# Reshaping a nanobody against a bacterial monooxygenase

The starting design is a nanobody that lays its CDR loops and one framework face across a mostly helical patch of an antibiotic biosynthesis monooxygenase from Alphaproteobacteria. All structures and binding effects here are computed by a prediction model, not measured.

Target: MKRRGRRRARPLGRNRGGTGMLYLVATLKTVTGERAAVVAAARPCIEATRQEPGCLRYDLFESVTDPDLLTFIEAWEDEAALARHGTMPHVLAWRAASAPHRTTTQLEIIFPDRVEVR

Starting nanobody: QVQLQESGGGLVQAGGSLRLSCAASGRTFSIAAYGWFRQAPGTEREFVAAIIVSSGITYYADSVKGRFTISIDKAKNTVYLQMNSLKPEDTAVYYCAAYRRVEPYDYYDYWGQGTQVTVSS

Backbone model:
Amino acid sequence: MKRRGRRRARPLGRNRGGTGMLYLVATLKTVTGERAAVVAAARPCIEATRQEPGCLRYDLFESVTDPDLLTFIEAWEDEAALARHGTMPHVLAWRAASAPHRTTTQLEIIFPDRVEVR
Amino acid sequence: QVQLQESGGGLVQAGGSLRLSCAASGRTFSIAAYGWFRQAPGTEREFVAAIIVSSGITYYADSVKGRFTISIDKAKNTVYLQMNSLKPEDTAVYYCAAYRRVEPYDYYDYWGQGTQVTVSS
């Protein structure tokens, strides 16, 4: 057998020759005028998430052109790490605290073939 | 669709106990976690406890650790919150939440209507 090498399991849908890591882009719409409240609710979740095993990146961004739009950009070591994240208490608390101030959420899950850092 | 119905709230003296129940119905097979949250007047809703259905792993807010216990009866799709050594600051509306996995990384949040717990001194 073989080989080793790519550090981990092959998740479903990964006939992409990738690194095994994945990105998640979560786009959130907020209730008009309430984006700051959502950002405040997110801060403890961001702090705790960055300490999770397998979290490579976890950042929240405000749109400069849409005052009701926020984006999380996340990177995870593997699908198992992302799955565990979804049920962590800081994530559940974030969902509860932010829910009155959010309208919609869209998730994009990206399985890269290659990532170059310059 | 998931519906959640809380019960077991009421008035209790400080130092007393209550057990809250949350009966889940509908598409309960794909529920990954349950949580209890509470909200006192003039405050934000706060996390109390959570349980991961597949593993049984539990989480607690620091303010309730050692006093409250979350548990689940999977056969009845019912989640419990045993609250012991109650204090006046535990007074709140308690909400049950369920987190149903819709996609591998996407969840719908379902909430009950809440049950009032009042702890008198």
């Amino acid at each position: 057998m073989k080989r080793r090498g790519r550090r981990r399991a092959r998740p479903l849908g990964r006939n992409r020759g990738g690194t095994g890591m994945l990105y998640l882009v979560a786009t959130l719409k907020t209730v008009t005028g309430e984006r700051a409240a959502v950002v405040a609710a997110a801060r403890p979740c961001i702090e705790a998430t960055r300490q999770e095993p397998g979290c490579l990146r976890y950042d929240l961004f405000e749109s400069v052109t849409d005052p009701d739009l926020l984006t999380f950009i996340e990177a995870w070591e593997d699908e198992a790490a992302l799955a565990r994240h979804g049920t962590m208490p800081h994530v559940l608390a974030w969902r509860a605290a932010s829910a009155p101030h959010r309208t919609t959420t869209q998730l994009e899950i990206i399985f890269p073939d290659r990532v170059e850092v310059r | 669709q998931v519906q959640l119905q809380e019960s077991g709230g009421g008035l209790v003296q400080a130092g007393g106990s209550l057990r809250l129940s949350c009966a889940a119905s509908g598409r309960t097979f794909s529920i990954a976690a349950y949580g209890w949250f509470r909200q006192a007047p003039g405050t934000e809703r706060e996390f109390v406890a959570a349980i991961i259905v597949s593993s049984g792993i539990t989480y607690y807010a620091d303010s309730v650790k050692g006093r409250f216990t979350i548990s689940i009866d999977k056969a009845k799709n019912t989640v419990y919150l045993q609250m012991n050594s109650l204090k006046p600051e535990d007074t709140a509306v308690y909400y049950c939440a369920a987190y149903r996995r819709v996609e591998p990384y996407d969840y719908y949040d379902y909430w009950g209507q809440g049950t009032q717990v009042t702890v008198s001194s």

Numbering is sequential along each chain, not an antibody scheme. The nanobody's Ala33 and Ile52 meet target Thr87, its Phe47 and Tyr59 cover target Pro89, and its Phe37 and Trp111 rest on target Ala96. CDR3 reaches from target Glu79 to Arg95.

## Variant 1

The first replacements are Tyr105Leu, Tyr108Asp and Asp109Asn. Tyr105 hydrogen-bonds to target Glu79; Tyr108 grazes target Arg95, which Asp109 salt-bridges. Once they are made, the predicted grip is far looser, with no reliable pose. Losing both polar links may contribute.

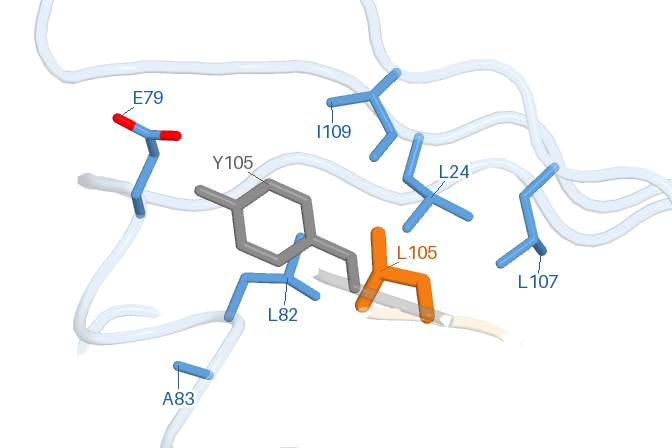
Tyr105Leu near target Glu79, Leu82 and Ile109, with the old side chain gray, the new orange and target residues blue. Here and below, any dashes link polar atoms that lie close in one sampled model; the text goes by what most predictions agree on, which may be fewer bonds.

## Variant 2

Tyr59Gly and Tyr107Trp alter a ring on target Pro89 and a residue whose backbone hydrogen-bonds to target Arg95. With both, the nanobody is expected to bind far less avidly. Its placement becomes uncertain, perhaps because glycine leaves the proline uncovered.

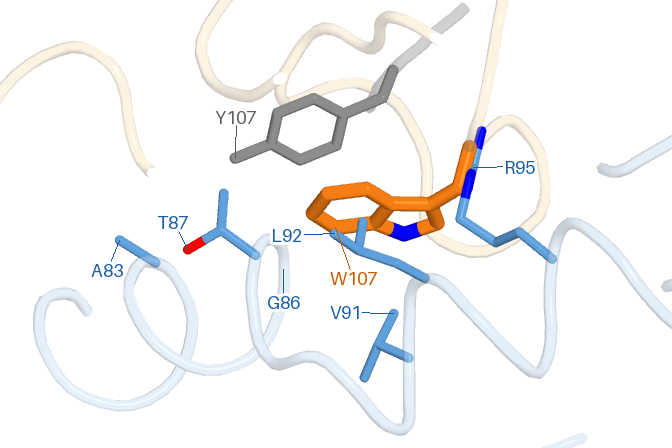
Tyr107Trp overlaid on the earlier pose, near target Gly86, Thr87 and Arg95.

## Variant 3

Asp106Phe and Tyr108Phe change residues touching target Leu107 and, faintly, target Arg95. From what the model says, they likely diminish binding greatly. No dependable pose emerges to explain why.

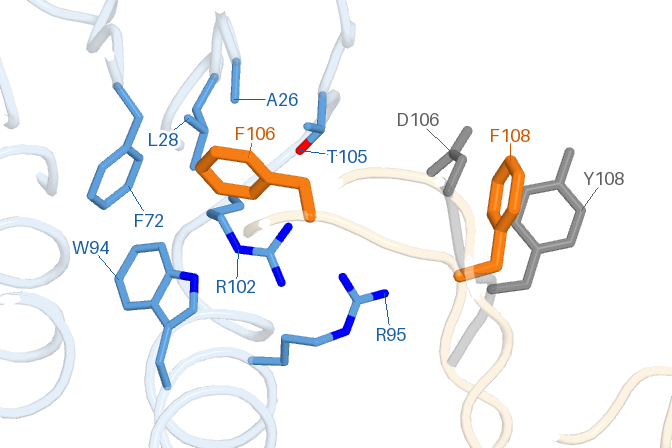
Asp106Phe and Tyr108Phe overlaid on the earlier pose, near target Trp94, Arg95 and Arg102.

## Variant 4

Ala33Arg, Tyr99Arg and Tyr107Asp charge positions that together contact target Thr87, Leu92 and Arg95. Once they are in, the modelled grip is much looser and the pose unresolved. Charges probably suit this partly nonpolar patch poorly.

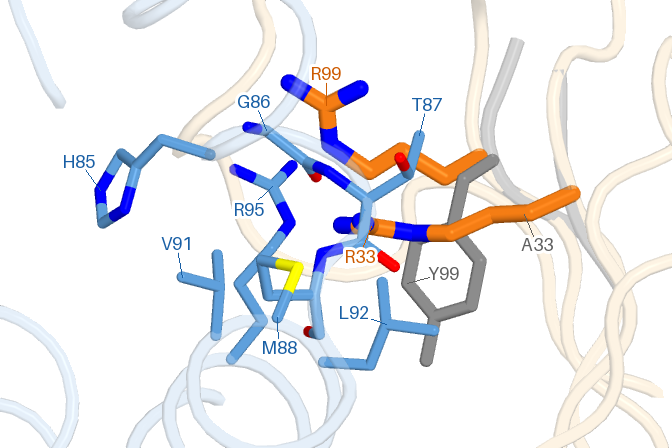
Ala33Arg and Tyr99Arg overlaid on the earlier pose, near target Thr87, Leu92 and Arg95.

## Variant 5

Tyr105Arg removes the ring on target Glu79, Leu82 and Ile109, and Asp109Met removes the charge paired with target Arg95. With these, predicted binding is far weaker. No convincing pose remains, and either loss could be responsible.

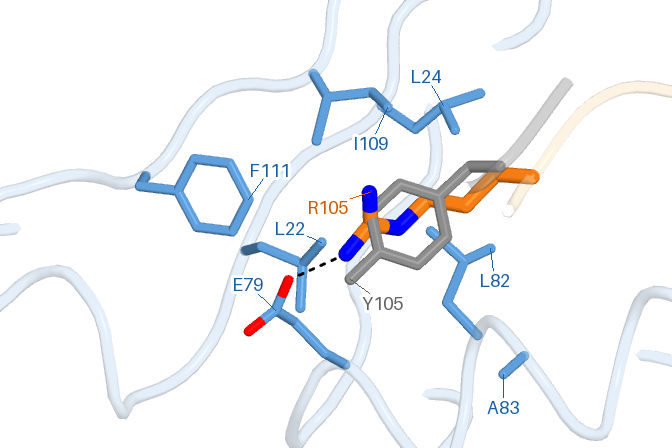
Tyr105Arg near target Glu79, Leu82 and Ile109.

## Variant 6

Ile52Arg and Tyr107Leu change the residues lying on target Thr87 and backbone-bonded to target Arg95, respectively. By the model's account, they likely enhance binding greatly, and this variant becomes the incumbent.

The pose shifts. Arg52 hydrogen-bonds to target Thr87 and lies along target Arg84, Met88 and Pro89, while the nanobody's Leu107 meets target Thr87. Arginine's reach and polar tip plausibly help, though the two replacements cannot be separated.

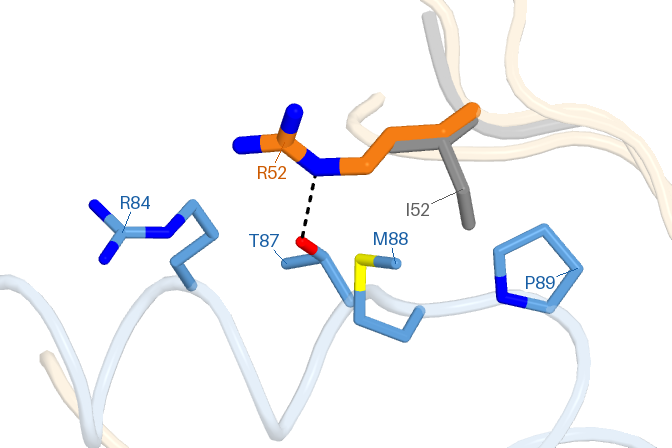
Ile52Arg near target Arg84, Thr87, Met88 and Pro89, with the old binder overlaid on the new pose.

## Variant 7

Arg52Phe and Tyr105Asp replace the hydrogen-bond partner of target Thr87 and the ring on target Leu82, Ala83 and Ile109. Once both are made, the computed grip is far looser than the incumbent's. The pose is uncertain, perhaps because phenylalanine's ring cannot supply that bond and aspartate suits nonpolar neighbours badly.

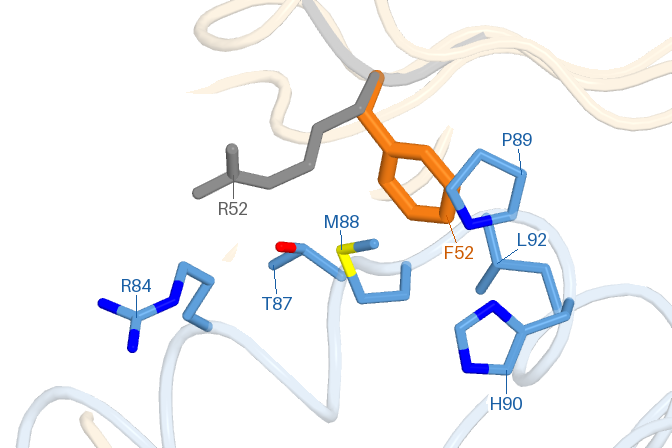
Arg52Phe overlaid on the earlier pose, near target Thr87, Met88 and Pro89.

## Variant 8

Ala33Val enlarges a residue just brushing target Thr87 and Leu92; Ser55Asp changes one without lasting contact. With these, the nanobody is predicted to bind more avidly, and both are carried forward.

Val33 settles against target Thr87, and Phe37 regains target Leu92 and Ala93. Better filling is a plausible reason, although Asp55, still without a regular partner, could act indirectly.

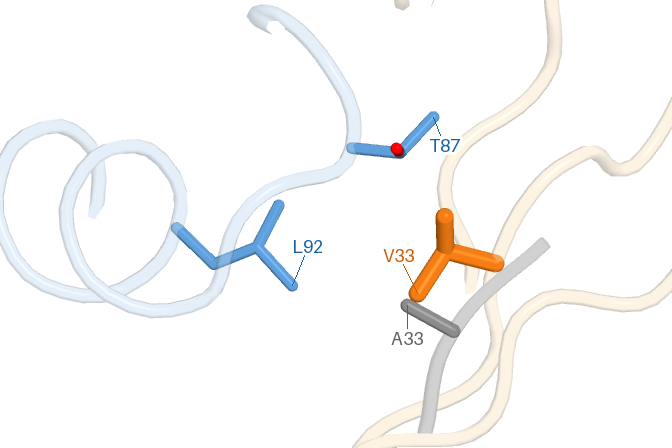
Ala33Val beside target Thr87 and Leu92.

## Variant 9

Next come Pro104Gly, Leu107Phe and Tyr108Val. Pro104 and Tyr108 skim target Ala83 and Arg95, respectively; the nanobody's Leu107 touches target Gly86 and backbone-bonds to target Arg95. The model suggests that the trio sharply diminishes binding.

Phe107 contacts target Gly86, Thr87 and Arg95 but lacks the hydrogen bond, while Gly104 and Val108 disengage. A more flexible loop may underlie the accompanying shift in pose.

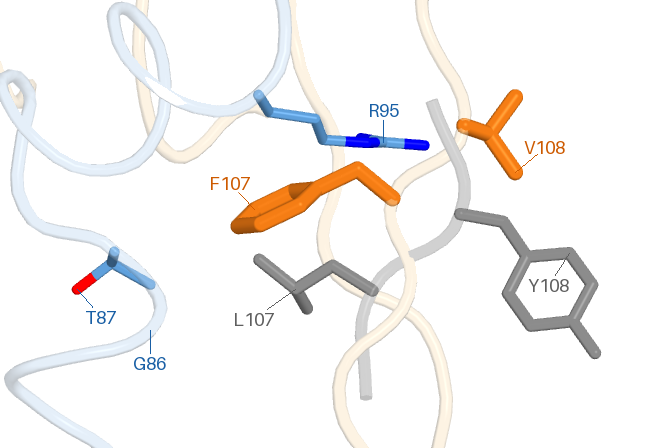
Leu107Phe and Tyr108Val near target Gly86, Thr87 and Arg95.

## Variant 10

Arg52Gln shortens the side chain bonded to target Thr87, and Tyr99Arg replaces the ring on target Leu92. Once they are made, the expected grip is far looser, without a trustworthy pose. Repulsion between Arg99 and target Arg95 is one possibility.

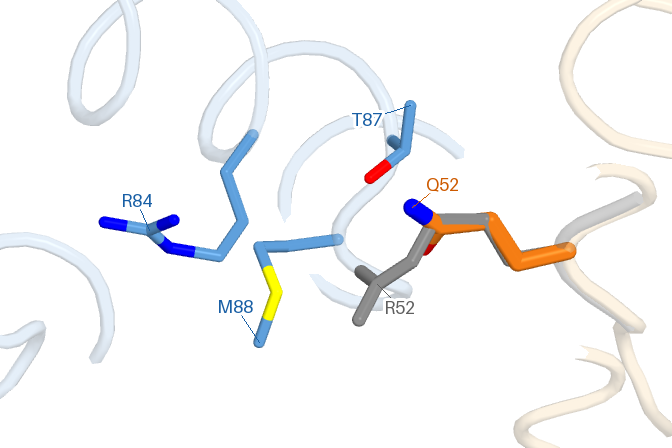
Arg52Gln overlaid on the earlier pose, near target Arg84, Thr87 and Met88.

## Variant 11

Tyr59Met changes the ring on target Met88 and Pro89, and Tyr99Phe the one on target Leu92. With both, modelled binding is far less avid. Met59 meets target Pro89 and His90, while Phe99 keeps its contact. The missing ring at 59 or hydroxyl at 99 may matter.

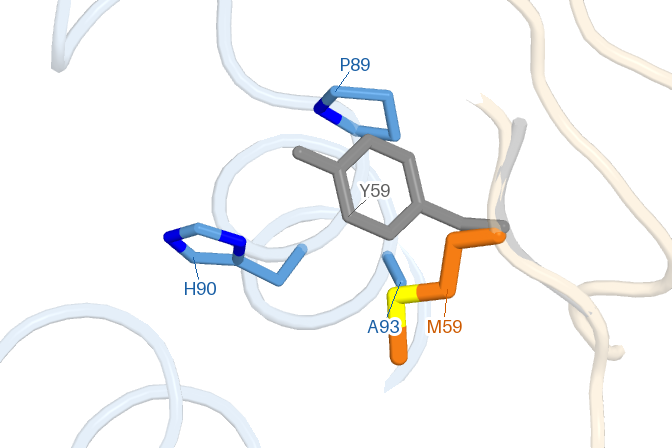
Tyr59Met near target Pro89, His90 and Ala93, with the old binder overlaid on the new pose.

## Variant 12

Tyr99Gly and Asp109His replace the ring on target Leu92 and the acid paired with target Arg95. From what the model says, they likely weaken binding severely. The nanobody finds no clear position, plausibly for want of both packing and charge pairing.

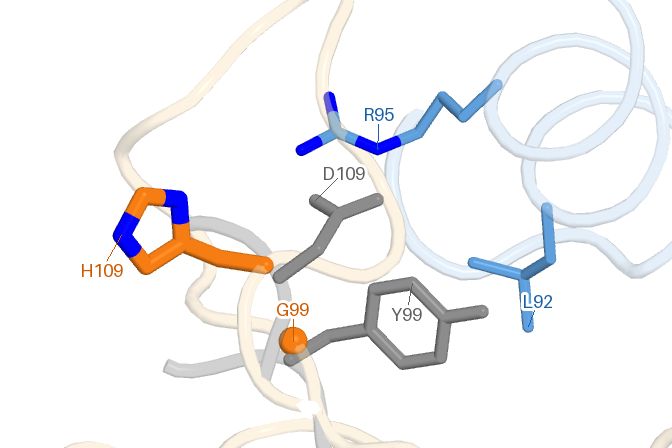
Tyr99Gly and Asp109His overlaid on the earlier pose, near target Leu92 and Arg95.

## Variant 13

Tyr59Val, Leu107Glu and Tyr108Gln alter residues that together touch target Gly86, Met88, Pro89 and Arg95. Once they are introduced, the predicted grip slackens greatly and the pose is indeterminate. Valine may be too short to cover the target's proline.

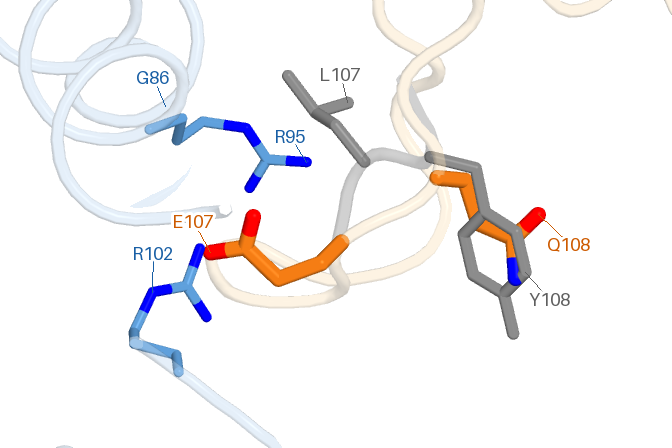
Leu107Glu and Tyr108Gln overlaid on the earlier pose, near target Gly86, Arg95 and Arg102.

## Variant 14

This variant combines Pro104Lys, Tyr105Phe and Tyr108Glu. Pro104 and Tyr108 graze target Ala83 and Arg95; Tyr105 hydrogen-bonds to target Glu79 and touches target Leu82, Ile109 and Phe111. With all three, the nanobody is expected to bind more avidly, and it becomes the incumbent.

Lys104 salt-bridges target Glu79, and Phe105 nestles among target Leu22, Glu79, Leu82, Ala83 and Ile109. Glu108 stays peripheral. Lysine seems to take over the polar role, leaving the ring to pack.

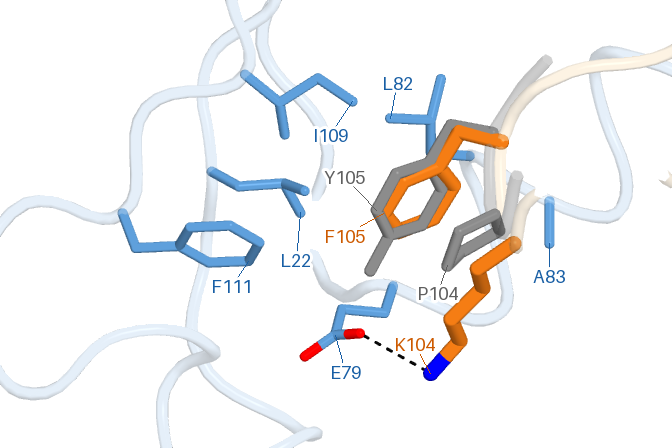
Tyr105Phe and Pro104Lys near target Leu22, Glu79, Leu82 and Ile109.

## Variant 15

Ala32Thr changes a residue skimming target Thr87, and Tyr99His the ring on target Leu92. The model indicates that they likely diminish binding greatly.

Thr32 now rests on target Thr87 and His99 hydrogen-bonds to target Arg95, but Phe47, Tyr59 and Phe105 lose target Pro89, Met88 and Leu22, respectively. Local gains apparently cost packing elsewhere.

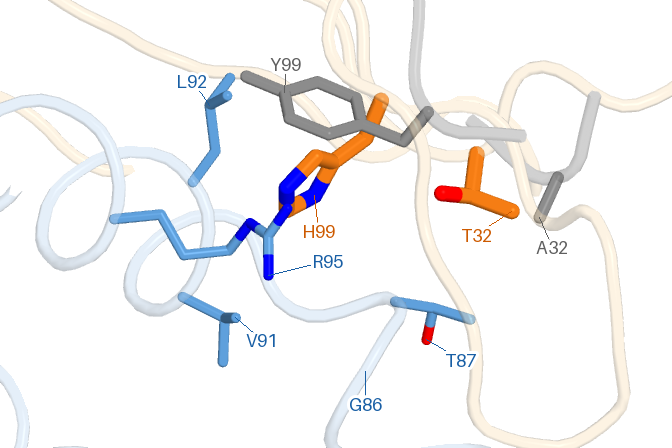
Tyr99His and Ala32Thr near target Thr87, Leu92 and Arg95.

## Variant 16

Val33Gly and Leu107Asp affect the contact with target Thr87 and the backbone bond to target Arg95. Once both are made, the computed grip is far looser. Neither new residue holds a contact and the pose moves, suggesting that the aliphatic side chains help seat the nanobody.

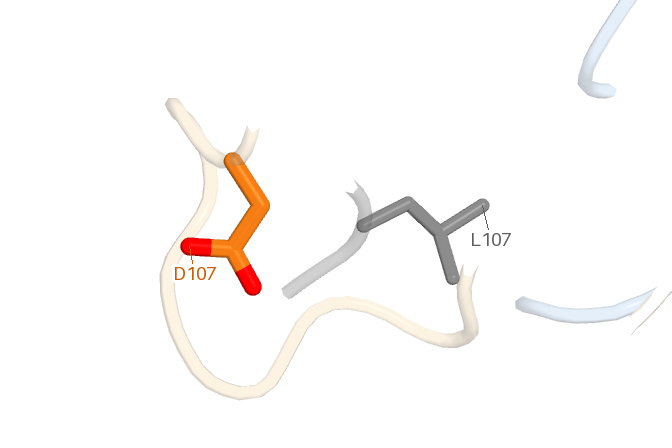
Leu107Asp, with the old binder overlaid on the new pose and no target residue close enough to draw.

## Variant 17

Tyr99Phe takes a hydroxyl from the ring on target Leu92, and Phe105Tyr adds one to the ring beside target Leu22 and Glu79. With this exchange, predicted binding is less avid.

Phe99 keeps its contact; Tyr105 hydrogen-bonds to target Glu79 but loses target Leu22 and Ala83. That bond may not repay the lost packing, though Phe99 could also contribute.

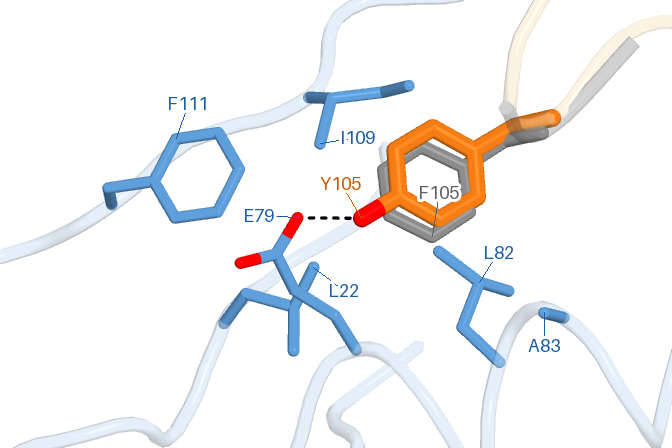
Phe105Tyr near target Leu22, Glu79 and Ala83.

## Variant 18

Arg52Lys and Tyr99Leu replace the partners of target Thr87 and Leu92. According to the model, they likely reduce binding greatly. Leu99 touches target Val91, Leu92 and Arg95, while Lys52 moves to target Pro89 without the hydrogen bond. Positive charge alone may not substitute for arginine.

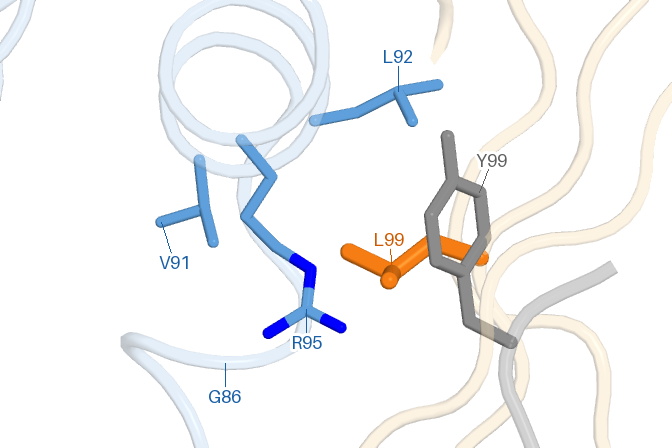
Tyr99Leu near target Val91, Leu92 and Arg95.

## What this target wants

The best design is variant 14, predicted to bind far better than the start, through a confidently modelled interface. It carries Ala33Val, Ile52Arg, Ser55Asp, Pro104Lys, Tyr105Phe, Tyr107Leu and Tyr108Glu.

Final nanobody: QVQLQESGGGLVQAGGSLRLSCAASGRTFSIAVYGWFRQAPGTEREFVAAIRVSDGITYYADSVKGRFTISIDKAKNTVYLQMNSLKPEDTAVYYCAAYRRVEKFDLEDYWGQGTQVTVSS

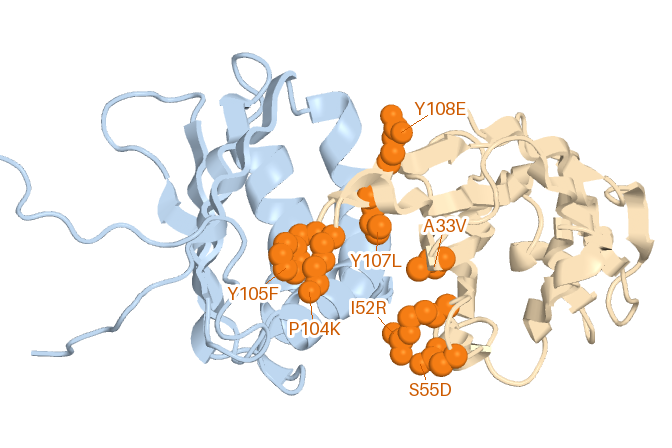
The final complex, with the target pale blue, the binder pale orange and side chains that differ from the start as orange spheres.

The predictions favor a largely nonpolar interface flanked by salt bridges, from Lys104 to target Glu79 and from Asp109 to target Arg95. Between them, target Thr87 suits a hydrogen-bonding arginine at 52 and a compact valine at 33, while the nanobody's Leu107 offers its backbone to target Arg95. Aromatics do the remaining packing: Phe105 around target Leu82, Phe47 and Tyr59 on target Pro89, and Phe37, Tyr99 and Trp111 along target Leu92 to Ala96.

Because replacements come in groups, these individual preferences are inferences. Still, the predictions disfavor every variant that replaces the nanobody's Arg52, Tyr59, Tyr99 or Asp109, removes its ring at 105, or puts an acid at its position 107.